Researcher: What is the target, and where is the site?

Modeller: It is a bacterial DUF1844 domain-containing protein, or possibly one domain of it. The site is mostly helical, with nonpolar side chains flanked by charged ones.

Researcher: The target sequence is: MAADNTAKTIAASRELQKRVGTGEIDEKVVKKAQTVMDTNTVDFGPLARPYLTALTTAVAEARKVPGVMDKQTVETLSVPIMNLKANAATFNYSLISGLTGVVLTFIESHEKPGRKTLQVVELLNKTIMLLVARKMTGDGGEIGNALQKAFKDVCRWCIEKEA

The starting design, an 81-residue minibinder, is: MEDEDEEEEVPIEILELLAERAEKLVKRIKKKHGGDSDDFAFKTKEFAAPFIEKMRNKPKNPEEAILIFIIFIEMLEIFLD

Computed backbone of the complex, before any changes:
């Protein structure tokens, strides 16, 4: 098994091992993960949905508190985005991986993330939901590159406006 | 005329309407923020112009272009509150 694919297998195995702690459960988890990787038949949508839901919830909770978000609130946004990024490239959603990377870099560099940052994150979530719902795999070509550049520019303007 | 190319003509018409909306949003952003959104206006044109040009030359995926452009429109709206 390749090291990159093993990271996903390890995560799934750890969850099941917490429940029973046996090697037989490890075998079933490994076999299921290998089937997903080998056949590439599993739709990214169901895998992405928990993270998209977590991100929707995190945005709603963060919006309740006015002003600059604290580190814990920022983490509730960044963790689902990191997971979407990590999984998107594996399932040939290179545009999603690129967009999540842009926004993660922005969140990490933003000293005073506020309302506009939340709006950018909310738009990213909506964008990912759209790309998944339409099965728009790949990098989107010139159109996808333009969208990534637009997200970069909006992120830079958010930093200026929320300075 | 339109009954033979309705698939291609409808997406092009939609993209032209989205481009007009984007231009109007850029003007509103410029008015609201005092005119220092010229860089933003330029990038809006850089985003929109390739879609319109590509649609006029028989685009591969006009539905994808429309959906991404709608996202771009919503991105502009962030700065209108």
């Amino acid at each position: 098994m390749a090291a990159d694919n093993t990271a996903k297998t390890i995560a799934a195995s750890r969850e099941l091992q917490k429940r029973v702690g046996t090697g037989e459960i490890d075998e079933k988890v490994v076999k299921k993960a290998q089937t997903v990787m080998d056949t590439n038949t599993v739709d990214f949508g169901p895998l992405a949905r928990p993270y998209l839901t977590a991100l929707t919830t995190a945005v709603a909770e963060a919006r309740k508190v006015p002003g600059v978000m604290d580190k814990q609130t920022v983490e509730t946004l960044s963790v689902p985005i990191m997971n979407l990024k990590a999984n998107a490239a594996t399932f040939n959603y290179s545009l999603i991986s690129g967009l999540t990377g842009v926004v993660l870099t922005f969140i990490e560099s933003h000293e005073k993330p506020g309302r506009k940052t939340l709006q950018v994150v909310e738009l990213l979530n909506k964008t990912i939901m759209l790309l998944v719902a339409r099965k728009m795999t790949g990098d989107g070509g010139e159109i996808g590159n333009a969208l990534q550049k637009a997200f970069k520019d909006v992120c830079r303007w958010c930093i200026e406006k929320e300075a | 005329m339109e009954d033979e190319d309705e698939e291609e003509e409808v997406p092009i018409e939609i993209l032209e309407l989205l481009a007009e909306r984007a231009e109007k949003l850029v003007k509103r952003i410029k008015k609201k923020h005092g005119g220092d959104s010229d860089d933003f206006a330029f990038k809006t044109k850089e985003f929109a112009a390739p879609f319109i040009e590509k649609m006029r030359n028989k685009p591969k995926n006009p539905e994808e272009a429309i959906l991404i452009f709608i996202i771009f429109i919503e991105m502009l709206e962030i700065f209108l509150d």

How do they fit together?

Modeller: All structures and binding effects here are computed predictions, not laboratory measurements. The binder's third helix lies along target Leu123, Leu147 and Val154, assisted by its second helix. Each mutant carries swaps in the binder and is compared with the parent, the best design so far.

Researcher: What does Leu67Trp/Ile71Leu do?

Modeller: The predicted effect is negative. Trp67 keeps target Leu130 but loses Arg134, while Leu71 trades target Leu123 for Lys126. Both remain hydrophobic, so shape may be the problem.

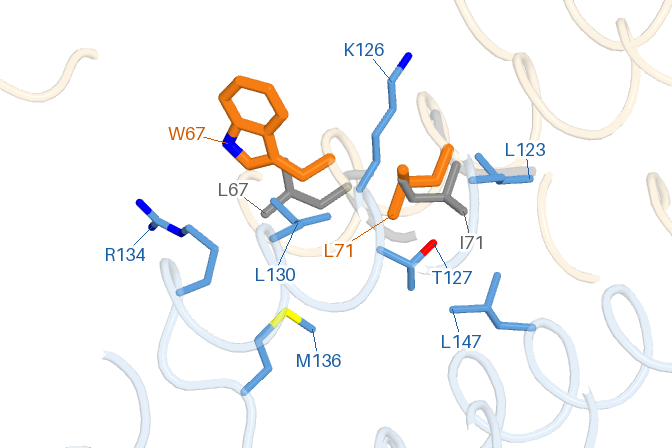
Leu67Trp/Ile71Leu near target Leu123, Leu130 and Arg134, with old side chains gray, new ones orange and target residues blue. Each close-up shows one of several predicted models, with close polar atoms joined by dashes; a bond that most other predictions lack is treated as absent in the text.

Researcher: And Met75Leu/Phe79Ile?

Modeller: A predicted gain, making this the parent. Leu75 keeps methionine's target partners, Leu123, Ala150, Phe151 and Val154, and Ile79 still meets Val154 and Trp157. The binder shifts, taking its Ile71 from target Leu130 to Leu147 and Phe151. Compact branched side chains may let the helix settle better, though neither swap can be credited alone.

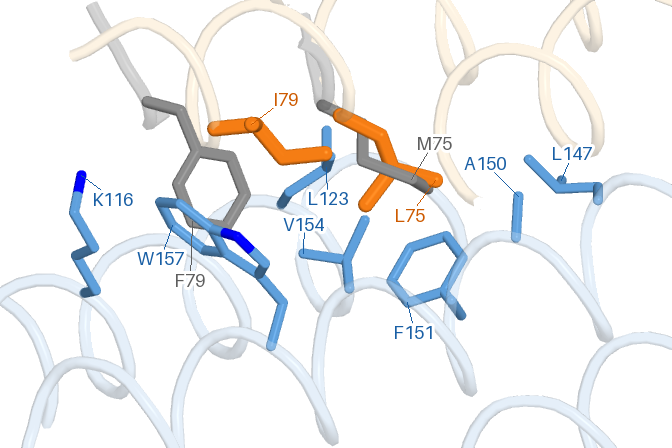
Met75Leu/Phe79Ile with target Leu123, Phe151, Val154 and Trp157.

Researcher: How does Ile29Val/Asp39Glu compare?

Modeller: It brings a predicted loss. Neither original residue has a lasting target contact, and of the replacements only Glu39 grazes Trp157. The binder moves and its Ile71 loses target Phe151, so the harm may be indirect.

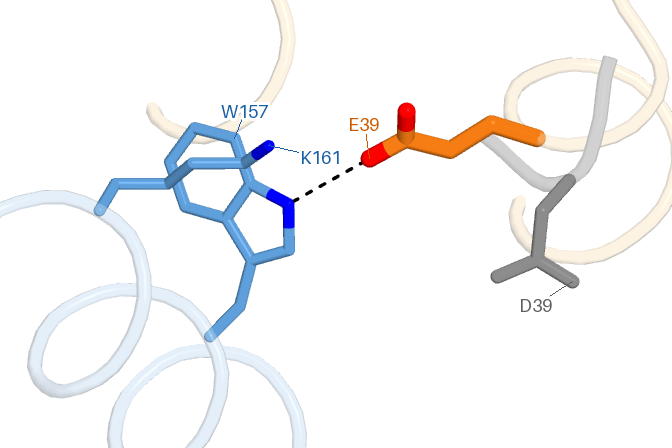
Asp39Glu near target Trp157 and Lys161, with the old binder overlaid on the new pose.

Researcher: What about Glu63Met/Glu64Asp?

Modeller: The prediction is negative. Uncharged Met63 gives up the salt bridge to target Arg134. Asp64 takes over that bridge and keeps target Met136, but the binder repositions. The contacts leave the cause unclear.

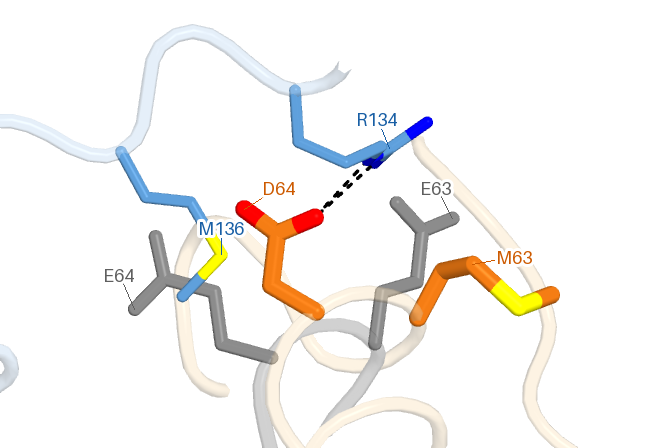
Glu63Met/Glu64Asp beside target Arg134 and Met136.

Researcher: Does Phe47Glu/Lys54Phe change anything?

Modeller: The predicted effect is neutral. In the second helix, Glu47 gains a salt bridge to target Lys149 but puts a like charge beside Asp153, which phenylalanine simply lay against. Phe54 exchanges a salt bridge to target Glu142 for nonpolar contact with Ile143. These trades may cancel.

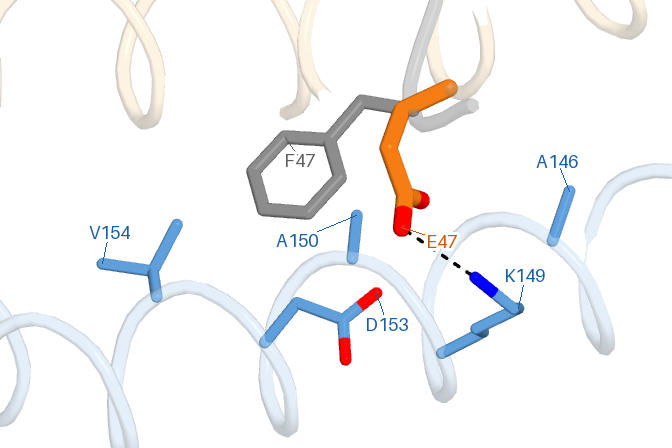
Phe47Glu near target Lys149 and Asp153.

Researcher: And Glu63Asp/Leu75Tyr?

Modeller: A large predicted loss, with no reliable placement of the binder. In the parent, Glu63 pairs with target Arg134 and Leu75 sits among Leu123, Ala150, Phe151 and Val154. A bulky ring with a hydroxyl plausibly fits that pocket poorly, but the shorter acid could contribute.

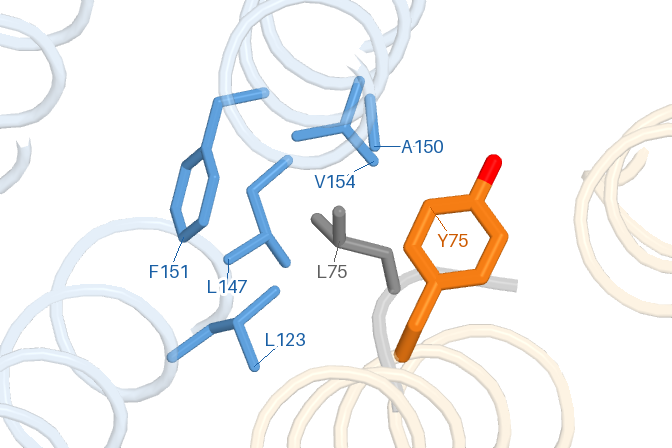
Leu75Tyr among target Leu123, Ala150, Phe151 and Val154.

Researcher: What happens with Ile68Leu/Ile71Ser?

Modeller: Predicted binding stays about level. In a shifted pose, Leu68 adds target Leu95 to Met136, Ile143 and Leu147. Ser71 loses target Leu123 and Phe151 but hydrogen-bonds to Thr127. The new interactions may make up for the lost packing.

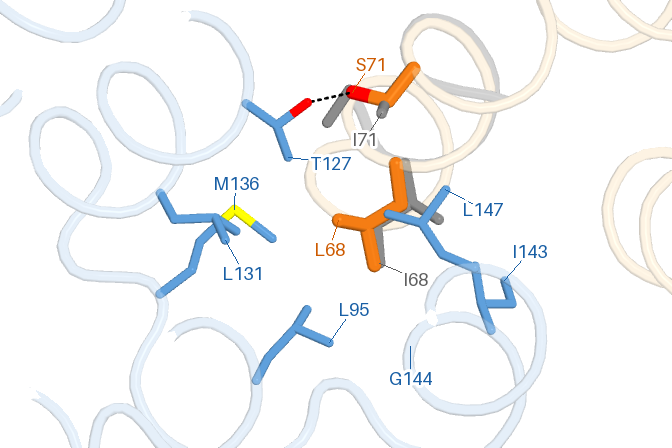
Ile68Leu/Ile71Ser near target Leu95, Thr127 and Leu147, with the old binder superimposed on the new pose.

Researcher: How about Phe47Lys/Ile79Phe?

Modeller: The predicted effect is strongly negative, although Lys47 turns a contact with target Asp153 into a salt bridge. Phe79 touches Val154 and Trp157 as isoleucine does, but binder Ile71 loses target Phe151 and binder Ile78 loses Leu123. The restored ring may push the helix out of place, though the lysine could share responsibility.

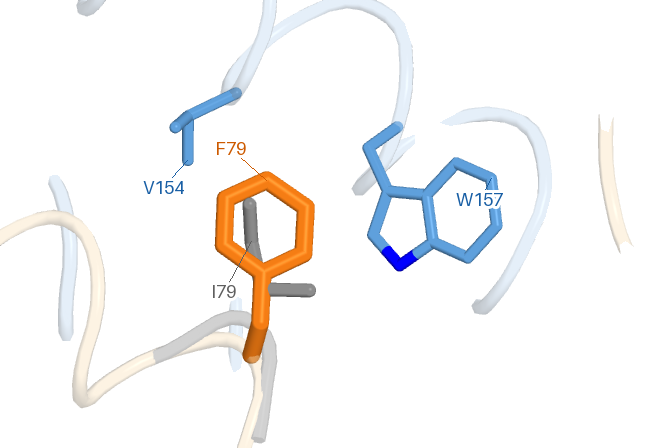
Ile79Phe against target Val154 and Trp157.

Researcher: What does Ile68Thr/Phe72Leu give?

Modeller: A predicted loss. Smaller, polar Thr68 keeps target Ile143 and Leu147 but not Met136. Leu72 meets Leu147 instead of Ala150, and the binder shifts. Shrinking both probably leaves this nonpolar stretch less well covered.

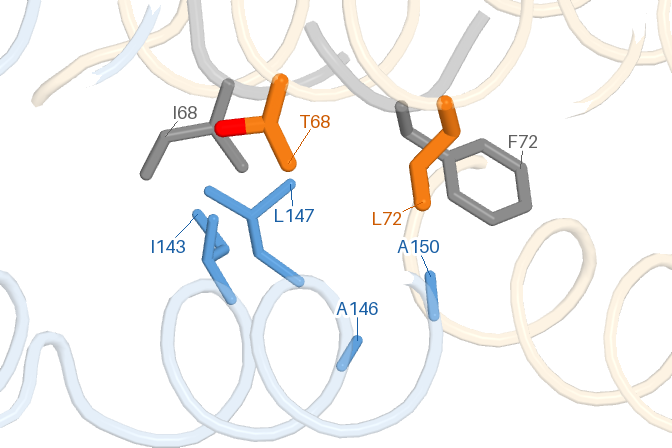
Ile68Thr/Phe72Leu near target Ile143, Leu147 and Ala150, with the old binder overlaid on the new pose.

Researcher: And Phe40Val/Lys54Leu?

Modeller: That comes out negative in the prediction. Phe40 rests against target Trp157 and Glu160, whereas valine only brushes Trp157. Leu54 adds target Ile143 but cannot form the Glu142 salt bridge. Either the missing ring or the missing charge could matter.

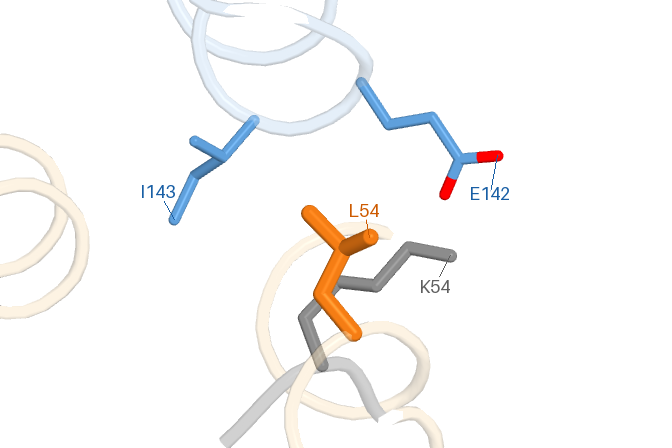
Lys54Leu beside target Glu142 and Ile143.

Researcher: How does Phe47Glu/Phe72Tyr fare?

Modeller: It shows a predicted loss. Here Glu47 leaves target Asp153 without finding a stable partner, and binder Lys54 loses packing against Glu142. Tyr72 still touches target Ala150. Since Glu47 also appears in a neutral mutant, the added hydroxyl is a suspect, though the accompanying swaps differ.

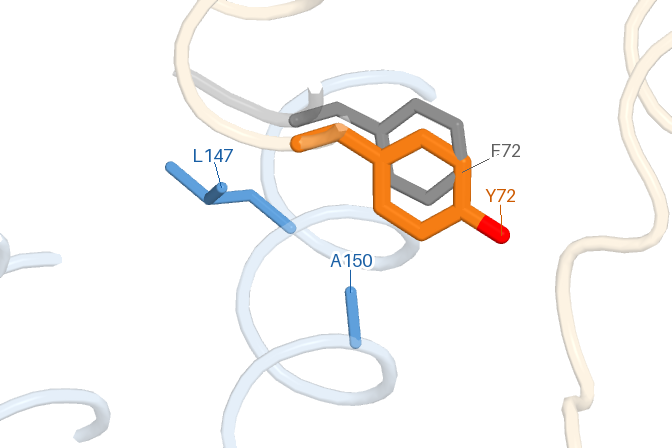
Phe72Tyr beside target Leu147 and Ala150.

Researcher: What about Pro50Ile/Ile71Val?

Modeller: The predicted effect is positive, and this becomes the parent. Pro50 has no consistent target contact, but Ile50 reaches Glu142 and Ile143. Smaller Val71 retains target Leu123, Thr127, Leu147 and Phe151. As the binder shifts, its Phe47 gains target Ile143 and Leu147, and its Phe40 gains Asp153, while its Lys54 loses Glu142 and its Ile78 loses Leu123. Broader nonpolar contact from the second helix, perhaps helped by removing a helix-disrupting proline, may outweigh those losses.

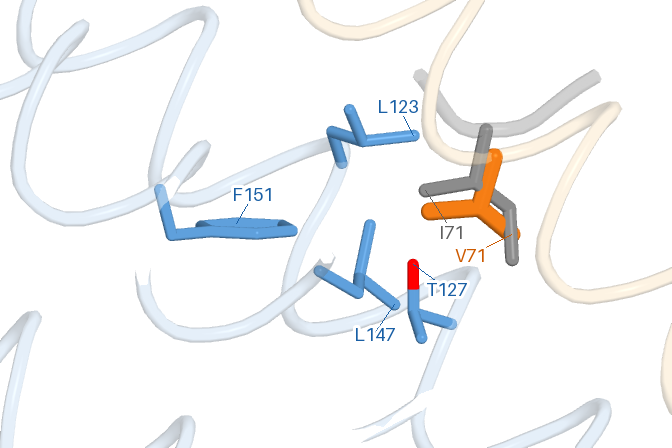
Ile71Val among target Leu123, Thr127, Leu147 and Phe151.

Researcher: And Ile68Met/Glu74Asp?

Modeller: There is no clear predicted change. Met68 keeps isoleucine's three target partners, although binder Phe51 loses Ile143. Shorter Asp74 still touches target Leu123 but drops the Lys126 salt bridge, which seems dispensable here.

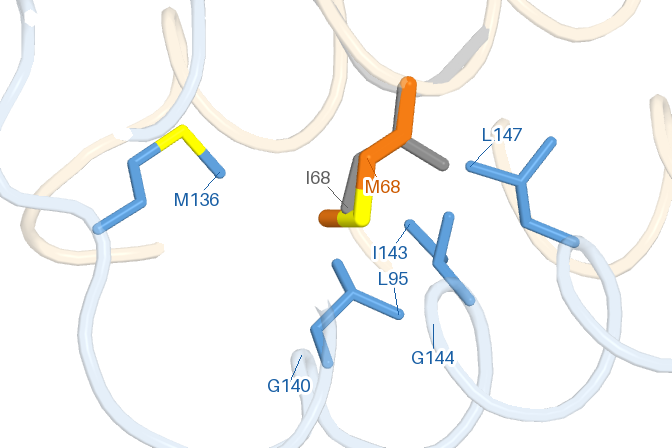
Ile68Met near target Met136, Ile143 and Leu147.

Researcher: What is the effect of Phe47Gln/Lys60Arg?

Modeller: Negative, by prediction. Phe47 covers target Ile143, Ala146 and Leu147, whereas Gln47 only skims Ala146, Lys149 and Ala150. Binder Ile50 also loses its contacts. Loop position 60 has no regular target partner either way, so lost nonpolar cover is the likelier cause.

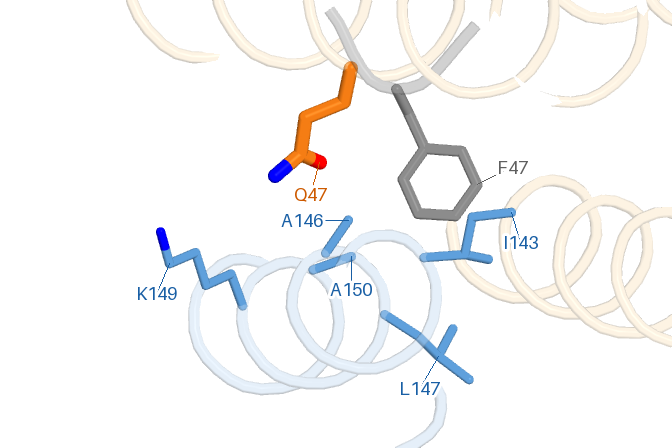
Phe47Gln near target Ile143, Ala146 and Leu147.

Researcher: How about Ile50His/Ile68Val?

Modeller: A predicted loss. His50 hydrogen-bonds to target Glu142 but gives up Ile143, and shorter Val68 misses Met136. Binder Phe47 loses target Leu147, and binder Val71 loses Phe151. The new hydrogen bond and a restored Glu142 salt bridge from binder Lys54 apparently do not compensate.

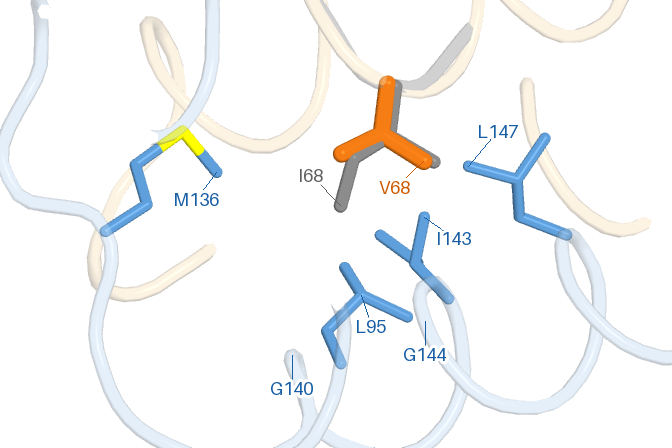
Ile68Val near target Met136, Ile143 and Leu147.

Researcher: And Phe51Tyr/Ile68Leu?

Modeller: The predicted loss is large. Tyr51 still meets target Ile143, but binder Phe47 and Ile50 both lose it in the altered pose. Leu68 trades target Leu147 for Leu95. The hydroxyl may disturb the cluster around Ile143, despite salt bridges gained elsewhere.

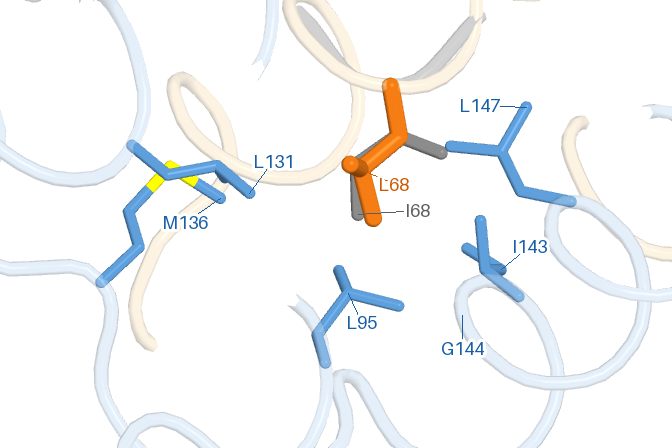
Ile68Leu near target Leu95, Met136 and Leu147, with the old binder superimposed on the new pose.

Researcher: What does Ile68Leu/Ile79Met do?

Modeller: Its predicted effect is negative. Leu68 keeps its target partners and adds Leu95, while Met79 retains Val154 and Trp157, so the contacts do not explain the result. The milder loss with the same Leu68 does suggest that Tyr51 contributes to the previous one.

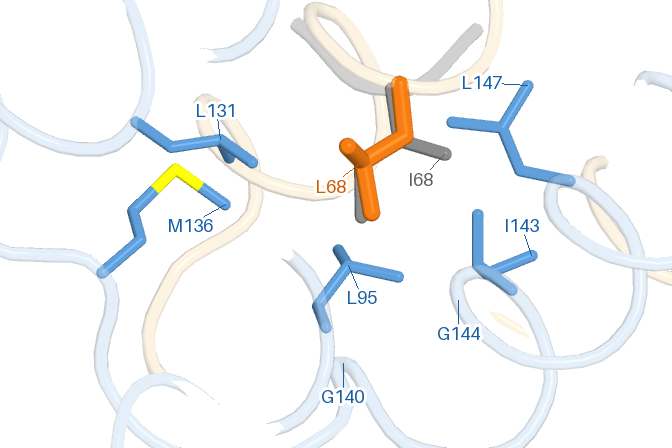
Ile68Leu among target Leu95, Met136, Ile143 and Leu147.

Researcher: And Ile50Val/Glu63Gln?

Modeller: The prediction is essentially unchanged. Val50 preserves contact with target Glu142 and Ile143. Gln63 forfeits the salt bridge and only grazes target Arg134, so that charge pair appears optional here.

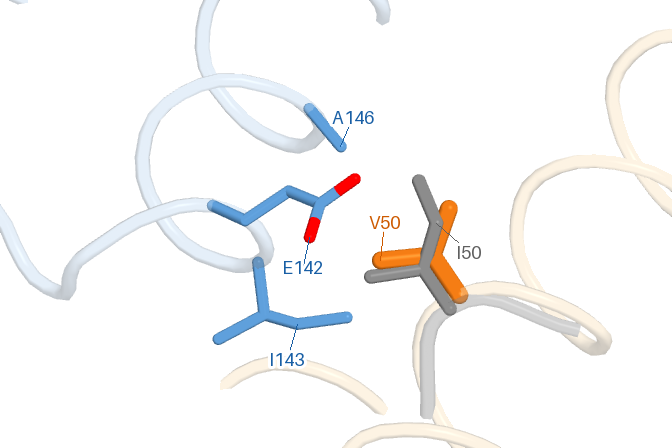
Ile50Val beside target Glu142, Ile143 and Ala146.

Researcher: Which design is best overall?

Modeller: The one carrying Pro50Ile/Ile71Val/Met75Leu/Phe79Ile, a large predicted gain over the start, with a confidently modelled interface.

Its sequence is: MEDEDEEEEVPIEILELLAERAEKLVKRIKKKHGGDSDDFAFKTKEFAAIFIEKMRNKPKNPEEAILIFIVFIELLEIILD

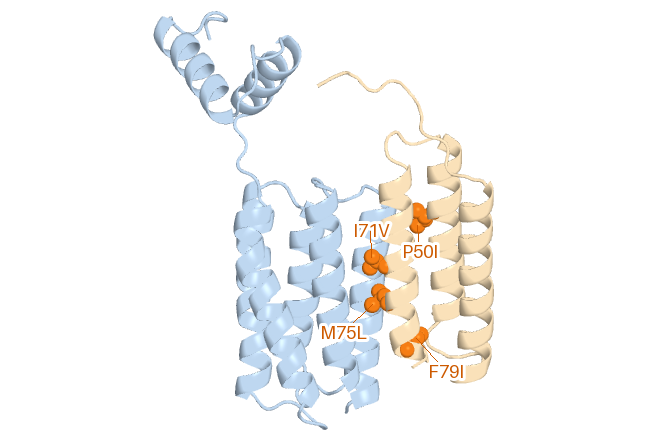
The whole final complex, with the target pale blue, the binder pale orange and side chains that differ from the start as orange spheres.

Researcher: What does this target want from a binder?

Modeller: The swaps come in pairs, so single-position preferences are inferences. The predictions favor compact, branched nonpolar side chains along the binder's third helix: Val71 and Leu75 against target Leu123 and Phe151, and Ile79 against Val154 and Trp157. Binder position 68 seems to need enough length to reach target Met136, as isoleucine and methionine have.

On the second helix, they favor Phe40 against target Trp157, and Phe47, Phe51 and isoleucine or valine at 50 around target Ile143. Salt bridges at the rim look more negotiable than this packing.

The predictions discourage tyrosine at binder positions 51, 72 and 75, a ring at 79, and polar replacements for 47 or 50 once they cover target Ile143. Above all, they favor closely fitting nonpolar contact from both helices.